Student: How does a binder grip a site where aromatic and aliphatic side chains lie among charges and amides? The target is an Xre family antitoxin from Bacillota.

Target sequence: MTDEYLLNNKIKDSGYRLGYLAGKLNLSRAGLYNKINGKTEFLASEIQALSDILKLDGKEREEIFFNKKVDKLSTN

Starting nanobody: QLQLVESGGGLVQAGGSLRLSCTASGSTDAMGWFRQGPGKEREFVAVINWFRGRTYYVDSVKGRFTISRDNAKNTLYLQMNSLKSEDTAVYYCAALVITDRVESYWGKGTRVTVSS

A model of the two together, with the target as the first chain:
Amino acid sequence: MTDEYLLNNKIKDSGYRLGYLAGKLNLSRAGLYNKINGKTEFLASEIQALSDILKLDGKEREEIFFNKKVDKLSTN
Amino acid sequence: QLQLVESGGGLVQAGGSLRLSCTASGSTDAMGWFRQGPGKEREFVAVINWFRGRTYYVDSVKGRFTISRDNAKNTLYLQMNSLKSEDTAVYYCAALVITDRVESYWGKGTRVTVSS
């Protein structure tokens, strides 16, 4: 499960524009936006490409894309 | 330039409650709370994301803290119940704005002191 807040902080720190990242992932900008806001899930190939582009180590990749502590729904 | 102003901090006895508020000067894509205790690194507390209002909490506050957002007022809340001395920290409001880039913004913080 993706930690969207942590991912977006990594994107912010990278300085990359969303259009550039979308191109690298073979996504439209809207397609990327939907993935980084959690509407749709990343493909394994996209996770690998993002990890390479953002220079994530194995621990960071696990925390961002395979975070077991992420709640899916808020309580009403 | 987005501004974030926190309020609601103060001194409270262990077991007590506080409600923090953070008002943003404009729209945000996500908002959250972080804290920095004495001699510690700033740590994540809770976040509410823009899509479907999903919430995430650090384990140490689950069941005790509740994050919520009033979009009409551009205001984020943190209801803190069953406070413990280890919750003593400066609490910071944070926001993300996503346009062509991801931008982050931070408030100046509000101090919470939990006495035993």
């Amino acid at each position: 499960m993706t930690d969207e807040y942590l991912l977006n902080n990594k994107i912010k720190d990278s300085g990359y524009r969303l259009g550039y990242l979308a191109g690298k992932l073979n996504l439209s900008r809207a397609g990327l936006y939907n993935k980084i806001n959690g509407k749709t899930e990343f493909l394994a190939s996209e996770i690998q490409a993002l990890s390479d582009i953002l220079k994530l180590d194995g621990k960071e990749r696990e925390e961002i894309f395979f975070n077991k502590k992420v709640d899916k729904l808020s309580t009403n | 330039q987005l501004q974030l102003v926190e309020s609601g901090g103060g001194l409270v006895q262990a077991g007590g409650s506080l409600r923090l508020s953070c008002t943003a000067s404009g729209s945000t894509d996500a908002m959250g709370w972080f804290r920095q205790g004495p001699g510690k690194e700033r740590e994540f507390v809770a976040v509410i994301n823009w899509f479907r209002g999903r919430t995430y909490y650090v384990d140490s506050v689950k069941g005790r803290f509740t994050i919520s957002r009033d979009n009409a007022k551009n205001t984020l809340y943190l209801q803190m119940n069953s406070l413990k001395s280890e919750d003593t920290a400066v609490y910071y409001c944070a926001a993300l704005v996503i346009t062509d880039r991801v931008e982050s913004y931070w408030g100046k913080g509000t101090r919470v002191t939990v006495s035993s």

Tutor: It has to cover the greasy parts while leaving polar groups with partners or water. All structures and binding outcomes here are computed, not measured. Numbering is sequential along each chain, not by an antibody scheme, and each swap is made on the best design so far, the reference.

Student: True or false: compared with the starting reference, F51V changes predicted binding very little.

Tutor: True. The binder's Phe51 rests against target Lys39, while valine touches target Asn37 instead. The ring seems dispensable, but the reference stays.

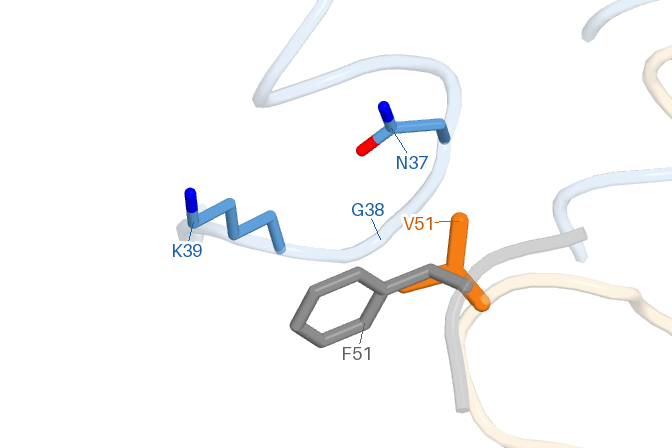
F51V near target Asn37, Gly38 and Lys39, with the old side chain gray, the new one orange and target residues blue. These views use one predicted model apiece and draw its polar contacts as dashes; the text counts only contacts that most of the models share.

Student: Is the A30I variant predicted to be a stronger binder than the reference?

Tutor: Yes, stronger. Alanine touches only target Tyr5, whereas isoleucine also reaches Glu4, and binder Ile98 gains contact with target Asn8. The larger side chain probably fills spare room against the helix. A30I is carried forward.

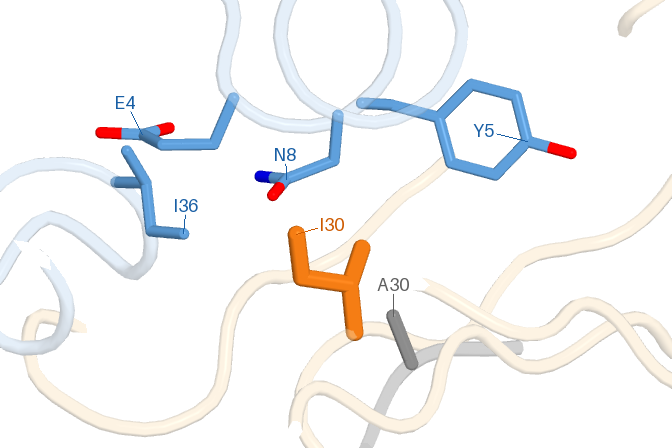
A30I with target Glu4, Tyr5 and Asn8.

Student: If S104D were the only difference from the reference, would predicted binding remain the same?

Tutor: Yes, it would. Serine and aspartate both lie against target Lys12, and the new charge forms no salt bridge. Binder Arg54 loses contact with target Met1. Serine stays.

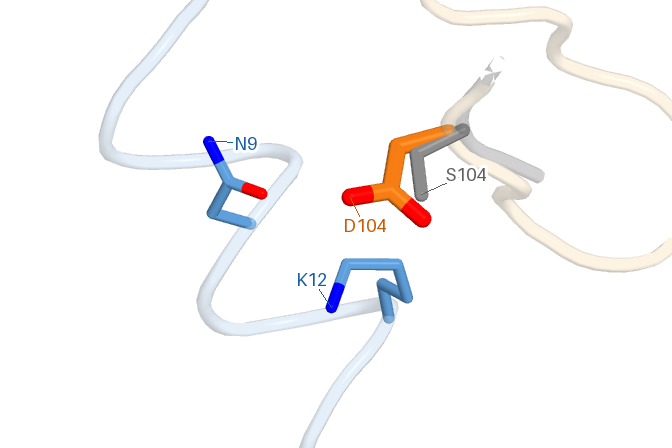
S104D beside target Asn9 and Lys12.

Student: True or false: R101Q makes little difference to modelled binding.

Tutor: True. Binder Arg101 hydrogen-bonds to the target's Gly15 backbone but lies against the like-charged Arg17. Glutamine bonds to Arg17 instead, while binder Arg52 loses its bond to the target's Lys39 backbone. Gains and losses may cancel, and arginine remains.

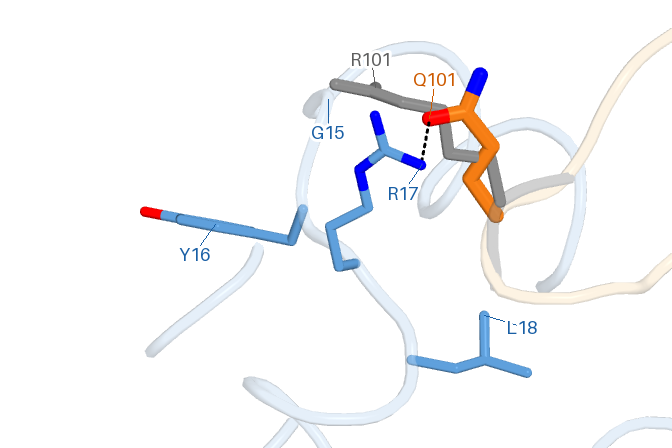
R101Q with target Gly15, Tyr16 and Arg17.

Student: Is the F51I variant expected to bind more strongly than the reference?

Tutor: No, about equally, so it is not kept. In this comparison both side chains touch target Asn37 and Lys39. Binder Ile98 picks up target Leu18, without evident benefit.

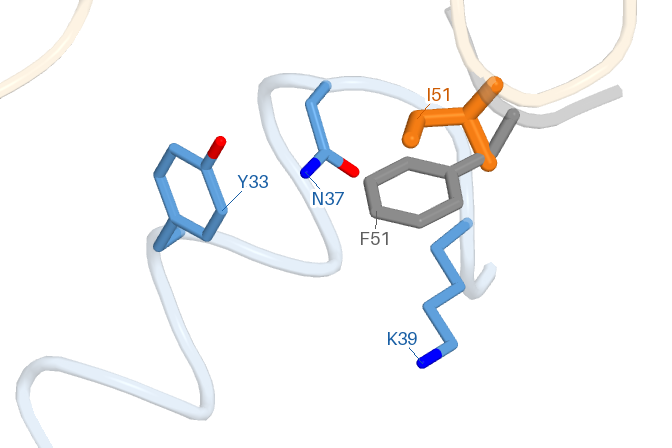
F51I near target Tyr33, Asn37 and Lys39.

Student: With D100I as the only difference, would computed binding stay the same?

Tutor: No, it would fall sharply. Binder Asp100 forms salt bridges with target Arg17 and Arg29. Isoleucine keeps the backbone hydrogen bond to target Leu18 and touches Arg29, but cannot pair with either charge, which is the likely cost. Binder Ile30 also loses target Tyr5, though Ile98 gains Leu18. Aspartate stays.

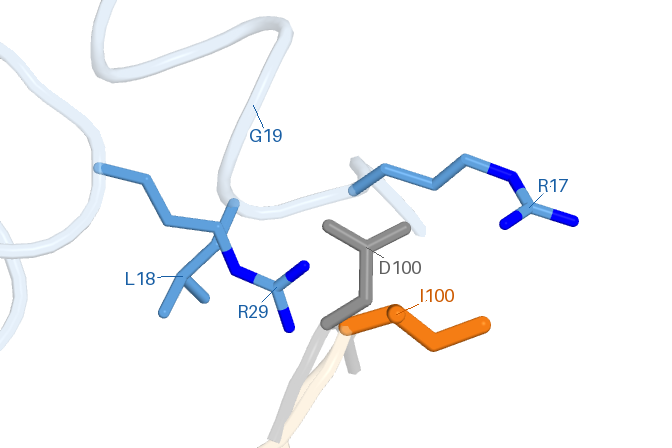
D100I with target Arg17, Leu18 and Arg29.

Student: True or false: compared with the reference, D29N changes predicted binding very little.

Tutor: False; it improves. Binder Asp29 hydrogen-bonds to target Tyr33, while asparagine bonds to both Tyr33 and Asn37. An amide can donate as well as accept hydrogen bonds, which may suit this pair. D29N joins A30I in the reference.

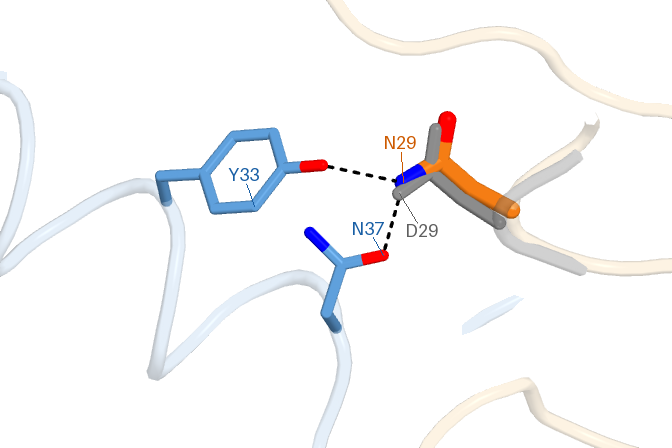
D29N beside target Tyr33 and Asn37.

Student: Is the I98Y variant modelled as a stronger binder?

Tutor: No, weaker. Binder Ile98 nestles among target Asn8, Tyr33 and Ile36. Tyrosine reaches Leu18 and Asn37 too, and hydrogen-bonds to Asn8 and the backbones of Ile36 and Asn37. Nearby binder residues also gain contacts, but binder Asn29 loses its bonds to target Tyr33 and Asn37. That loss may outweigh the additions, and isoleucine is retained.

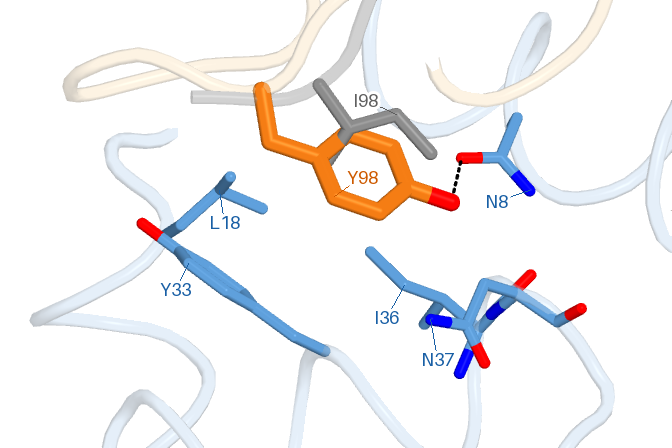
I98Y among target Asn8, Leu18, Tyr33, Ile36 and Asn37.

Student: If V102Y were the only change, would predicted binding hold steady?

Tutor: No, it would drop a long way. Binder Val102 fits against target Asn8, Ile11 and Lys12. The tyrosine variant cannot be placed with confidence, so crowding by the ring is only a guess. Valine stays.

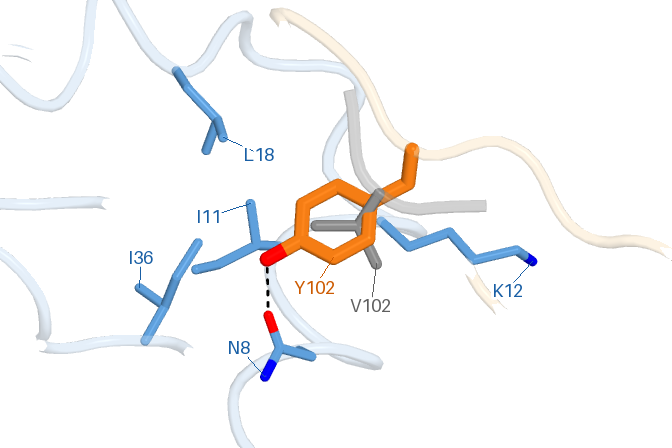
V102Y with target Asn8, Ile11 and Lys12.

Student: True or false: I30L leaves computed binding nearly unchanged.

Tutor: False; it deteriorates, and the swap is dropped. Leucine keeps isoleucine's contacts with target Glu4 and Tyr5 and adds Asn8, so the contacts don't explain this trial. Its different branching may fit less well.

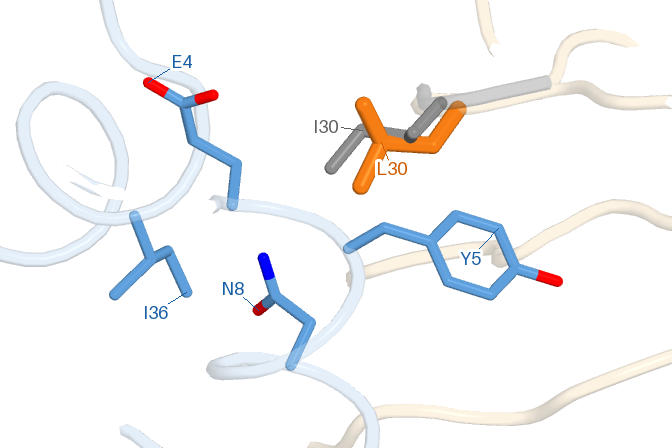
I30L beside target Glu4, Tyr5 and Asn8.

Student: Is the F51Y variant predicted to bind more tightly than the reference?

Tutor: No, it is equivalent. Either ring leans on target Lys39, and the hydroxyl finds no target partner. Binder Arg54 gains a hydrogen bond to the target's Thr2 backbone, but the reference stands.

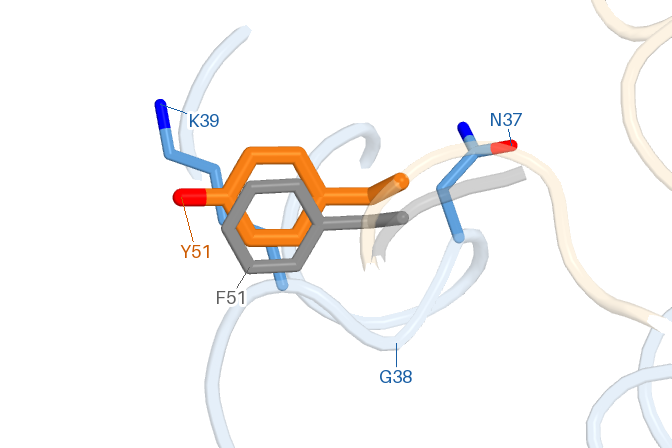
F51Y near target Asn37, Gly38 and Lys39.

Student: Would modelled binding remain the same with N29R alone?

Tutor: No, it would decrease greatly. Arginine still touches target Asn37 but loses asparagine's hydrogen bonds to Tyr33 and Asn37, probably the main damage. A new salt bridge from binder Arg54 to target Glu41 and contact from binder Phe51 to Asn37 don't compensate. Asparagine is kept.

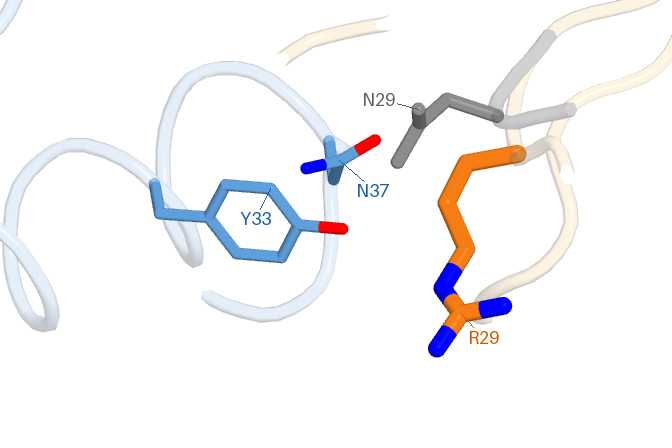
N29R with target Tyr33 and Asn37.

Student: True or false: compared with the reference, D100E changes expected binding very little.

Tutor: True. Glutamate keeps the salt bridge to target Arg17 and the backbone bond to Leu18, losing the bridge to target Arg29. Set beside D100I, this trial suggests that an acid paired with Arg17 is what matters. Aspartate remains.

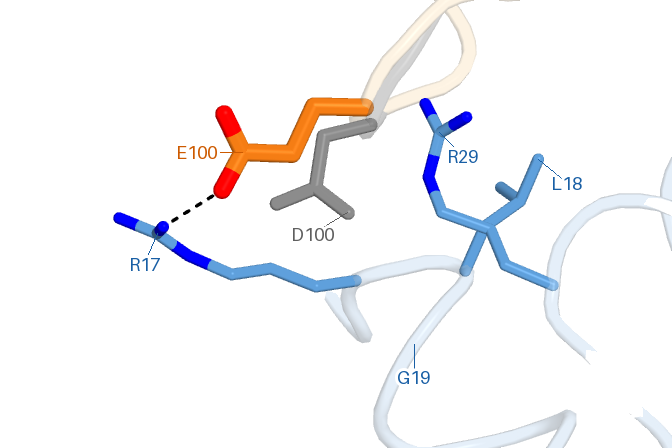
D100E beside target Arg17, Leu18 and Arg29.

Student: Is the T55V variant a stronger binder in the predictions?

Tutor: No, equivalent, and it is set aside. Binder Thr55 hydrogen-bonds to the target's Ser74 backbone, while valine makes no lasting target contact. Binder Phe51 gains target Asn37. The lost bond seems to contribute little.

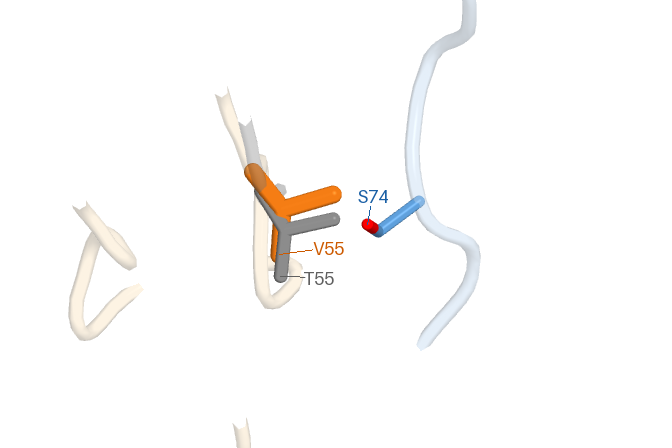
T55V near target Ser74.

Student: If R54K were the only difference, would computed binding remain the same?

Tutor: Yes, it would. Here binder Arg54 only grazes target Met1 and Glu41. Lysine forms a salt bridge with target Glu4 and touches Val70, and binder Leu96 gains target Asn8. Water may compete for such a charge pair, limiting its value. Arginine stays.

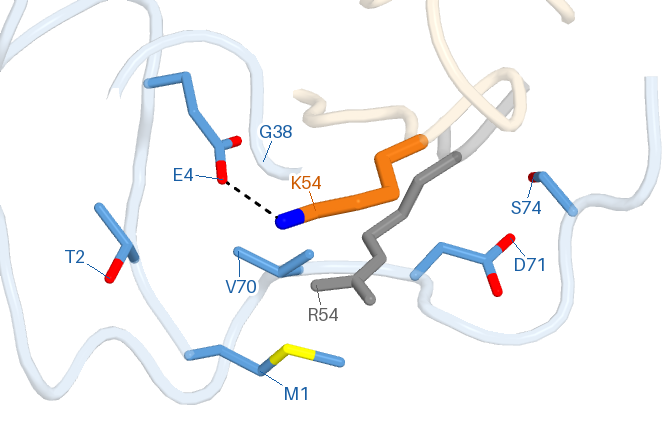
R54K with target Met1, Glu4 and Val70.

Student: True or false: I30F has little effect on predicted binding.

Tutor: False; it improves. Like isoleucine, phenylalanine lies against target Glu4 and Tyr5, and its broad ring plausibly covers them better. Binder Leu96 gains target Asn8, though that also happens with R54K to no advantage. I30F enters the reference.

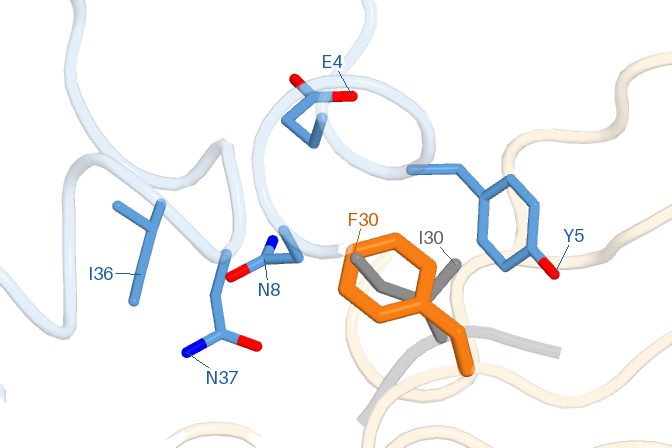
I30F beside target Glu4, Tyr5 and Asn8.

Student: Is the R54E variant expected to be a stronger binder than that reference?

Tutor: No, equivalent. In this reference, binder Arg54 bonds to the target's Thr2 backbone and pairs with Glu4. Glutamate loses both and puts a like charge near Glu4, and binder Tyr56 loses its hydrogen bond to Glu4. The contacts don't explain why this is tolerated. The reference is unchanged.

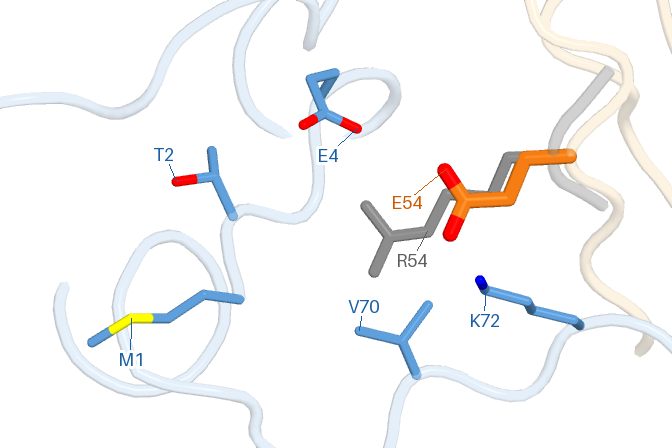
R54E near target Met1, Thr2 and Glu4.

Student: Which design comes out best overall?

Tutor: The one carrying D29N and A30F, the latter reached through isoleucine. Its predicted binding is far better than the starting design's, and its interface is modelled with confidence.

Final sequence: QLQLVESGGGLVQAGGSLRLSCTASGSTNFMGWFRQGPGKEREFVAVINWFRGRTYYVDSVKGRFTISRDNAKNTLYLQMNSLKSEDTAVYYCAALVITDRVESYWGKGTRVTVSS

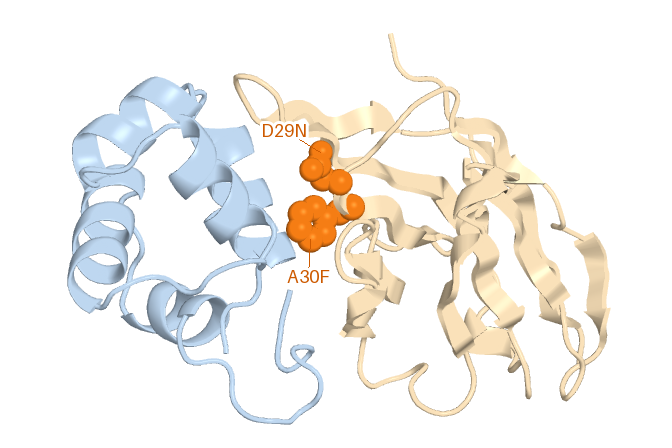
The final complex, with the target pale blue, the binder pale orange and side chains that differ from the start as orange spheres.

Student: So what does this target want from a binder?

Tutor: The predictions favor an amide at binder position 29, bonding to target Tyr33 and Asn37, and a large hydrophobic side chain at position 30, against target Glu4 and Tyr5. Shape counts there: phenylalanine does best, and isoleucine beats both leucine and alanine. They also favor the binder's compact Ile98 beside target Tyr33 and Ile36, its Val102 against target Asn8, Ile11 and Lys12, and either acid at position 100 facing target Arg17.

Binder positions 51, 54, 55, 101 and 104 tolerate the swaps tried, without predicted gain. The choices to avoid are arginine at 29, tyrosine at 98 or 102, and a greasy isoleucine in place of the acid at 100.